Mutating a helical minibinder against an HTH-type transcriptional regulator

The surface that the binder covers on its target, an HTH-type transcriptional regulator, is made mostly of helices, with a few loop residues among them. It draws on several separate stretches of the chain and mixes aromatic and aliphatic side chains with polar and charged ones. Every structure and every effect on binding described here is computed, not measured.

Target sequence: MAAHSPATTPNSGTSNLPLVRLELIDVGGRFAQSAGLPRSVGEIYGLLYLSAKPLSAPEIGEALSISKGSVSTGTRQLLALGFIRKVWVQSERKDHFEAVLELGDMLSSAYDRIFKVRAQNAERRLDAVQDSLELSRKEMTPEEHALIQERLERLAKIQKRAKQFLPLIERLIR

The binder has 69 residues and three helices, and it starts as: MTLQEEIVLRAFNIALMYAFGLEEEAEEYLDKFIEMAEENATTEEDKEDFEQGLDFVAVFKAMNELENQ

Predicted complex (target, then binder):
Amino acid sequence: MAAHSPATTPNSGTSNLPLVRLELIDVGGRFAQSAGLPRSVGEIYGLLYLSAKPLSAPEIGEALSISKGSVSTGTRQLLALGFIRKVWVQSERKDHFEAVLELGDMLSSAYDRIFKVRAQNAERRLDAVQDSLELSRKEMTPEEHALIQERLERLAKIQKRAKQFLPLIERLIR
Amino acid sequence: MTLQEEIVLRAFNIALMYAFGLEEEAEEYLDKFIEMAEENATTEEDKEDFEQGLDFVAVFKAMNELENQ
Repeated sequence: MAAHSPATTPNSGTSNLPLVRLELIDVGGRFAQSAGLPRSVGEIYGLLYLSAKPLSAPEIGEALSISKGSVSTGTRQLLALGFIRKVWVQSERKDHFEAVLELGDMLSSAYDRIFKVRAQNAERRLDAVQDSLELSRKEMTPEEHALIQERLERLAKIQKRAKQFLPLIERLIR
Repeated sequence: MTLQEEIVLRAFNIALMYAFGLEEEAEEYLDKFIEMAEENATTEEDKEDFEQGLDFVAVFKAMNELENQ
């Protein structure tokens, strides 16, 4: 029981190729959903991919008929992934956005900016906790120290296994 | 695509969902990943691959929670 939707007439305002853009926006939205992302994230990317010029957040919202909140959230997520970038527009004070066009660059940027950095930070934090445990030896019983050491060693093993996963990801996305 | 490659891509996708604040979606896909493991981990190598993927998701979910405080 699918809801029937009449064909939407494209806005004649700022859009020049509405049918092609609507199709790519739909494809982008469906792709994002299949990857477990919000549809609006894929729609924003698809809109920007075919845009001849960088677009501001209000222009994105108008073109997609989505809220300012959805645009703000979607652009933030796409920026963090490296799927879009901010662009300076000489006559405008507000941020404008454009798509990064190479899929390999997008995935590599997300890997570098999110996972590689976080893995390095987690390793340093766990090392600092291990050092703190040894400095605190006199403040606990041998039984307490042994229990905490065992638990930290289990965390270290889990972290090491997770870190070993990163090269497998890198091989698949390069 | 091999089973290992599918495990890697699914785990990576779930971790991305957590990184983007899509916690409900991430939990749904994590449940599906666990079901996949229960149904498909028949060799010791497969079991280890699934465990490694689960460890990856758990670690990066925890890191994401710390970054968002």

The starting design cannot be placed on the target with confidence, so its residues have no dependable contacts. Each step mutates the best design so far and is compared with it.

Step 1 makes E25P in the binder's second helix, with G53Q and L66Y in its third. None of the old residues has a known partner on the target. Predicted binding is reduced, and the mutations are dropped. The placement is still uncertain, so contacts offer no explanation. Proline lacks the backbone hydrogen used to hold a helix together and may disturb the fold, but its effect cannot be separated from the other two.

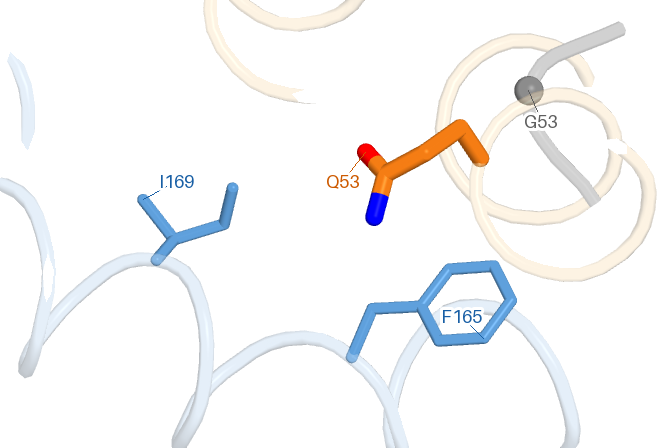
Binder mutation G53Q with target F165 and I169, showing the old residue in gray, the new side chain in orange and the target's residues in blue. In every panel, a dashed line is a polar contact in that particular model; only those that persist from model to model count as bonds in the text.

Step 2 pairs L16F in the first helix with F56S in the third, again at positions with no assigned contacts. The variant is a poorer predicted binder and is set aside. It has no reliable position on the target either. Replacing an aromatic ring with a small polar group removes a good deal of hydrophobic surface, though the added bulk at position 16 could also be responsible.

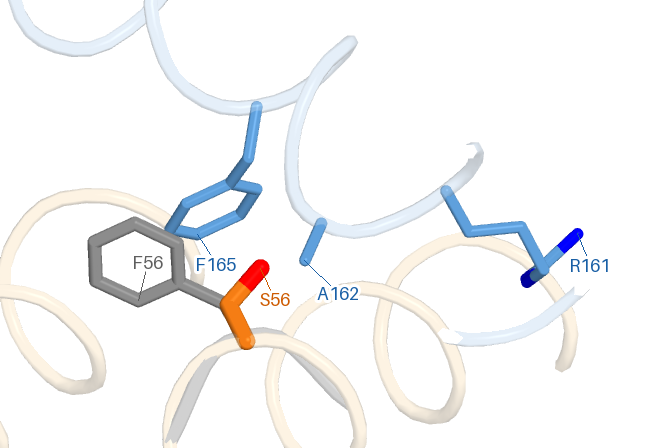
Binder mutation F56S with target R161, A162 and F165, the old binder overlaid on the new pose.

Step 3 makes the single mutation E25D, shortening an acidic side chain in the second helix that has no established partner. Predicted binding is essentially unchanged, and the starting design stays in place. The charge is conserved, and the shorter reach does not by itself give the binder a definite seat.

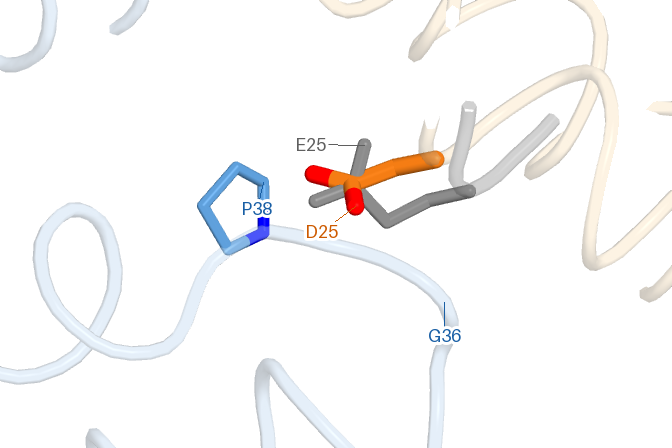
Binder mutation E25D with target G36 and P38.

Step 4 combines L16R and F56L, in the first and third helices, where the contacts of the old residues are unknown. Together they are expected to reduce affinity, and neither is kept. The docking remains unresolved. A charge in place of leucine and the loss of the aromatic ring are both plausible costs.

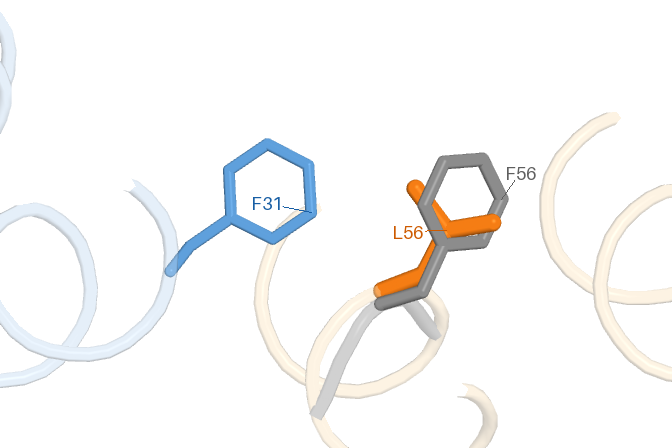
Binder mutation F56L with target F31, the old binder superimposed on the new pose.

Step 5 makes F20W in the first helix, L22I in the loop after it and F56G in the third helix, none with a defined contact beforehand. The result is a poorer predicted binder, still without a trustworthy placement, and it is discarded. Glycine removes a side chain and tends to destabilize helices, which may contribute, but the three mutations cannot be judged separately.

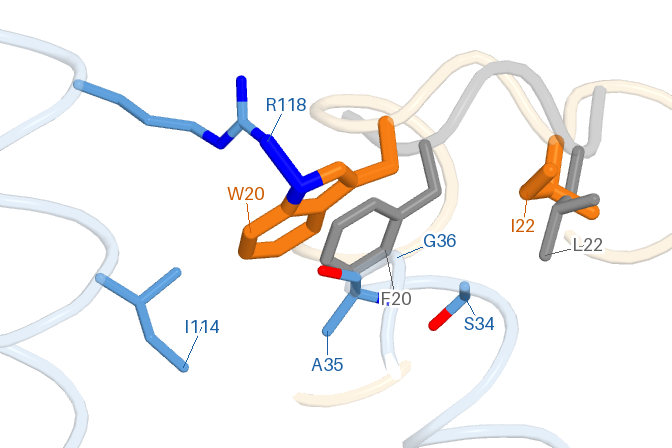
Binder mutations F20W and L22I with target S34, A35, G36, I114 and R118, the old binder overlaid on the new pose.

Step 6 makes Q52M in the third helix, exchanging a polar residue with no known partner for a nonpolar one of similar length. Predicted binding stays about level, so the starting design is still the best design so far. The complex is too uncertain to say what methionine touches.

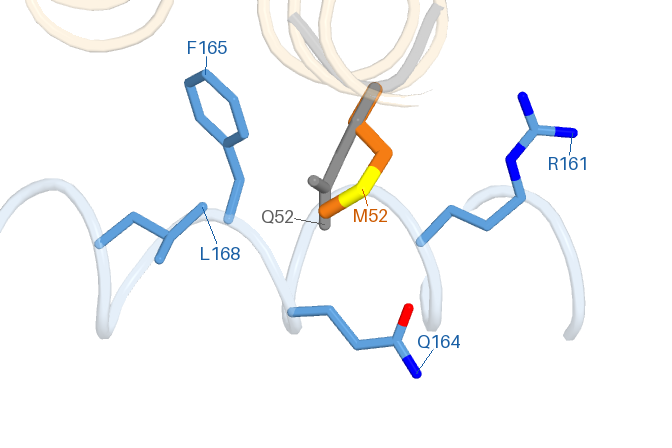
Binder mutation Q52M with target R161, Q164, F165 and L168, the old binder superimposed on the new pose.

Step 7 joins N13T in the first helix to E25D in the second. Neither old residue has a dependable contact. Predicted binding is greatly improved, and both mutations are carried forward. The binder now takes a definite position, with its T13 resting against target L37. Binder D25 forms a salt bridge with target R76 and lies against target Q77, to which it also hydrogen bonds. Since E25D alone makes little difference in step 3, N13T appears to be the deciding addition, at least alongside D25. Threonine's methyl group may suit a leucine neighbor better than asparagine's polar amide does.

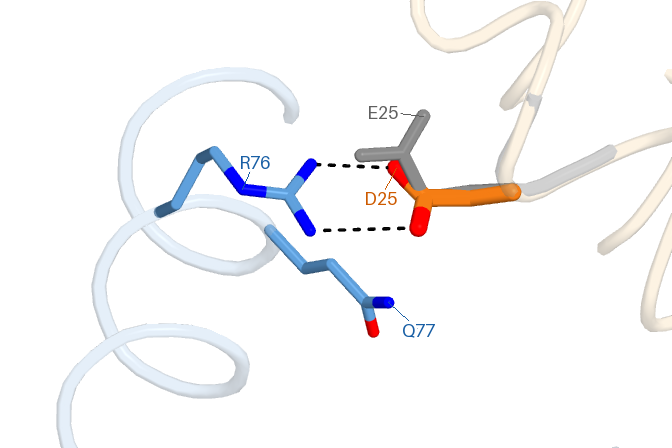
Binder mutation E25D with target R76 and Q77, the old binder overlaid on the new pose.

Step 8 makes D25E, together with Q52K and F60M in the third helix. Beforehand, binder D25 engages target R76 and Q77, binder Q52 touches target F165, and binder F60 sits against target F115 and R118. The combination is expected to enhance affinity and becomes the best design so far. Binder K52 now lies along target R161, Q164 and F165, and binder M60 adds target A119 to the partners of the old ring. Binder E25, however, only grazes target Q77. Elsewhere, binder I7, L9 and F12 pick up target F165, L172 and L107 respectively, while some contacts with target S34 and Q77 lapse. The flexible lysine and methionine may let the helices settle more snugly, though the benefit cannot be assigned to either alone.

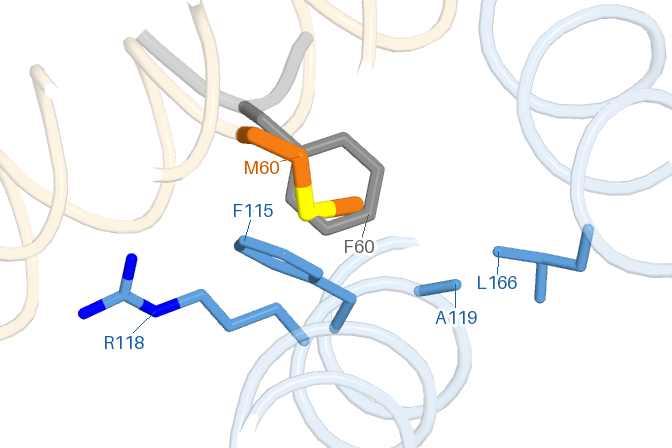
Binder mutation F60M with target F115, R118, A119 and L166.

Step 9 makes E25D on this new background, where the glutamate has only a faint contact with target Q77. The variant is a better predicted binder and is kept. Binder D25 recovers the salt bridge to target R76, along with the hydrogen bond and close contact with target Q77. The charge is the same, so the likely reason is geometry: the shorter side chain puts its carboxylate where both partners can use it. The neutral result in step 3 suggests that this helps only once the rest of the binder is seated.

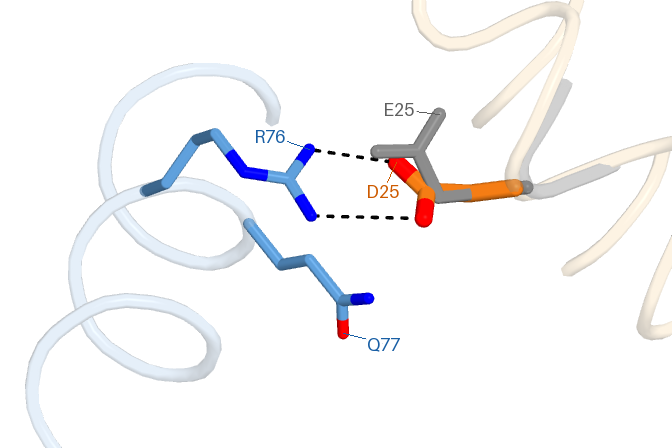
Binder mutation E25D beside target R76 and Q77.

Step 10 combines F12N and D25A. Binder F12, in the first helix, nestles among target L107, Y111, F115 and I169, while binder D25 holds target R76 and Q77. Predicted binding is sharply reduced, and the pair is rejected. Binder N12 scarcely reaches target F115 and I169, and the whole binder shifts, bringing its A25 against target R30. Binder M1, R10 and T13 now meet target V20, E23 and V27 respectively, and binder L9 leaves target F31 and S34. Removing a hydrophobic anchor and a polar one together probably leaves too little to hold the earlier arrangement, but the share of each is unknown.

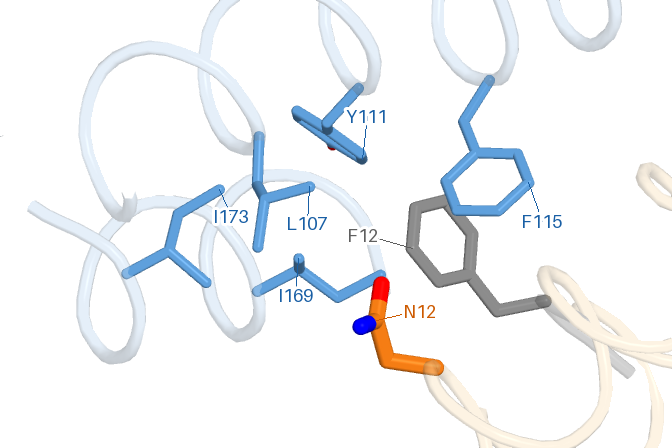
Binder mutation F12N with target L107, Y111, F115, I169 and I173.

Step 11 makes F56A in the third helix, where the ring contacts target F115, A162, F165, L166 and I169. This is a much poorer predicted binder, so F56 stays. Alanine reaches only target A162 and F165. The first helix loosens too, as binder I7 loses target F165 and binder L9 loses target F31 and S34. This single mutation isolates the value of F56, which seems to fill a hydrophobic hollow that a methyl group cannot. It also fits the losses in steps 2, 4 and 5, each of which replaces F56 among other changes.

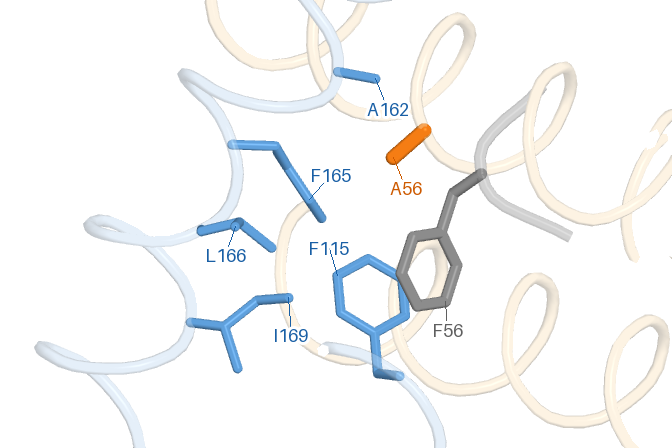
Binder mutation F56A with target F115, A162, F165, L166 and I169.

Step 12 makes E6R and V8I in the first helix and N64A in the third. Binder E6 touches target S34, binder V8 fits against target F165, L168, I169 and L172, and binder N64 contacts and hydrogen bonds to target R118. The set is expected to reduce affinity and is not kept. Binder I8 has the same partners as valine, whereas binder R6 and A64 hardly reach theirs, and binder L9 loses target S34. The missing hydrogen bond and the looser fit around S34 are plausible causes, though no one mutation is isolated.

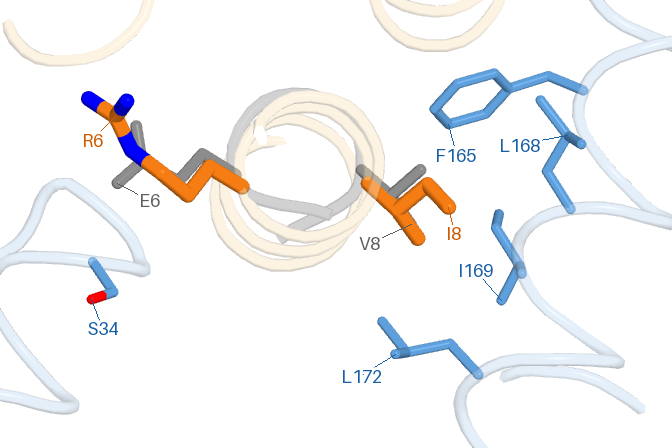
Binder mutations V8I and E6R with target S34, F165, L168, I169 and L172.

Step 13 pairs Y29Q in the second helix with L66E in the third. Binder Y29 leans on target L37 and P38 and hydrogen bonds to target Q77, and binder L66 touches target R125. Predicted binding is reduced by a wide margin, and both mutations are dropped. Binder E66 keeps its contact with target R125 and even adds a salt bridge, but binder Q29 finds no lasting partner. Binder D25 also loses its salt bridge and hydrogen bond, and binder L9 parts from target S34. The contacts suggest that the tyrosine braces this part of the interface, although it is not tested alone.

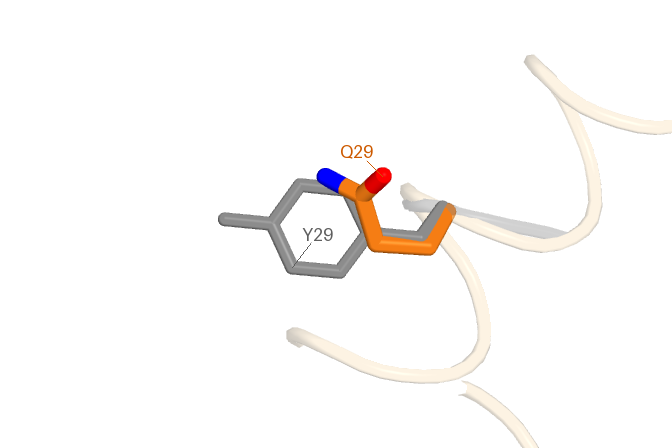
Binder mutation Y29Q, with the old binder overlaid on the new pose and no target residue near enough to be drawn.

Step 14 makes F20K at the end of the first helix, where the ring touches target L81. Predicted binding is improved, making this the best design so far. Binder K20 contacts both target A80 and L81. Nearby, binder L16, M17 and A19 gain target L81, L37 and I114 respectively, while a salt bridge between binder E51 and target R161 is lost. The lysine forms no salt bridge with the target, so the gain may come from shape, with a slender chain letting the helix approach more closely than a rigid ring allows.

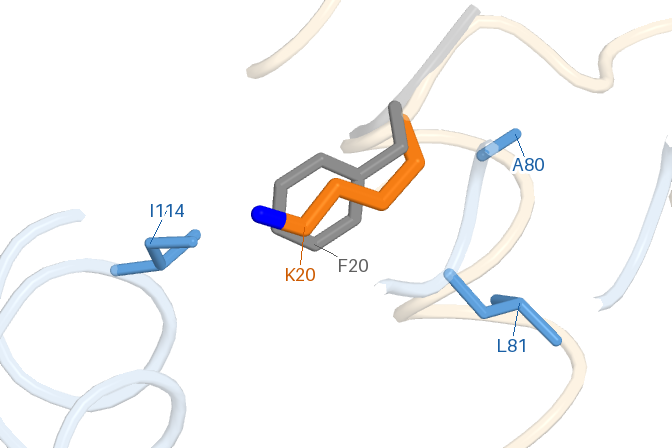
Binder mutation F20K with target A80, L81 and I114.

Step 15 makes L16A in the first helix, where the leucine spans target L81 and F115. The mutation is expected to reduce affinity, and L16 is retained. Alanine only brushes those residues, while binder A19 loses target I114 and binder L22 loses target L81. Leucine's length is probably needed to link these hydrophobic patches. Phenylalanine and arginine at this position also appear in poorer predicted binders, but only alongside mutations of F56.

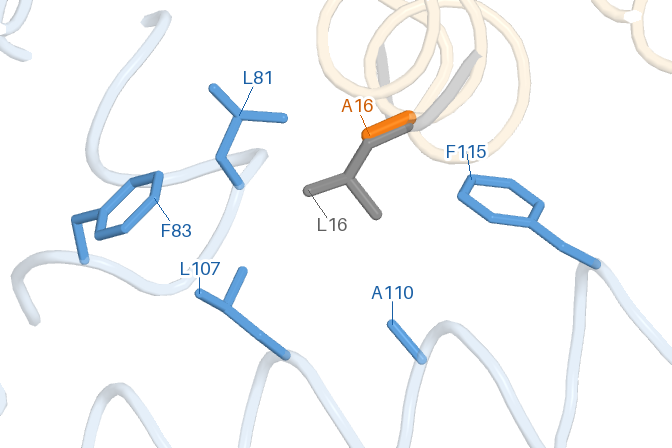
Binder mutation L16A with target L81, F83, L107, A110 and F115.

The best design overall is the one from step 14, carrying N13T, F20K, E25D, Q52K and F60M. It is a far better predicted binder than the start, and its interface is modelled with confidence.

Final sequence: MTLQEEIVLRAFTIALMYAKGLEEDAEEYLDKFIEMAEENATTEEDKEDFEKGLDFVAVMKAMNELENQ

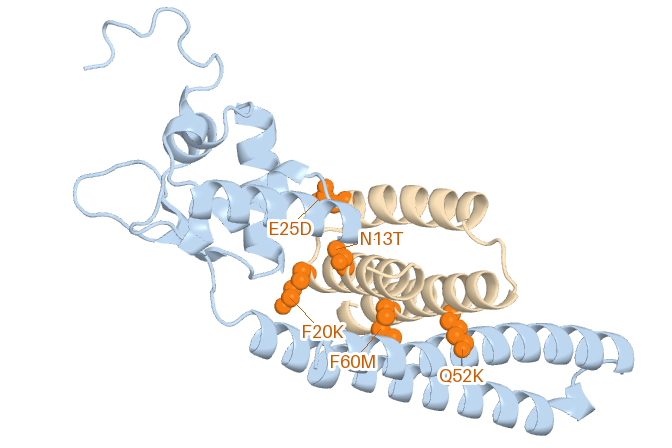
The whole final complex, with the target in pale blue, the binder in pale orange and the side chains that differ from the start as orange spheres.

Against this target, the predictions favor a hydrophobic center supplied by the binder's first and third helices. They call for a large aromatic side chain at binder position 56, facing target F115, F165 and their neighbors, and a leucine at 16 reaching target L81 and F115. Binder F12 and V8 lie on the same surface, though neither is tested alone. Around this center, the predictions favor threonine at 13 against target L37 and lysine over phenylalanine at 20. Flexible lysine at 52 and methionine at 60 are supported as a pair.

At the polar margins, the predictions favor aspartate over glutamate at binder position 25, paired with target R76 and Q77 once the binder is seated. Less directly, they support keeping tyrosine at 29 beside it and asparagine at 64 for its hydrogen bond to target R118. They argue against shrinking the hydrophobic anchors or making them polar, and against giving up the contacts around binder D25 and Y29 in exchange for a salt bridge at the edge of the site.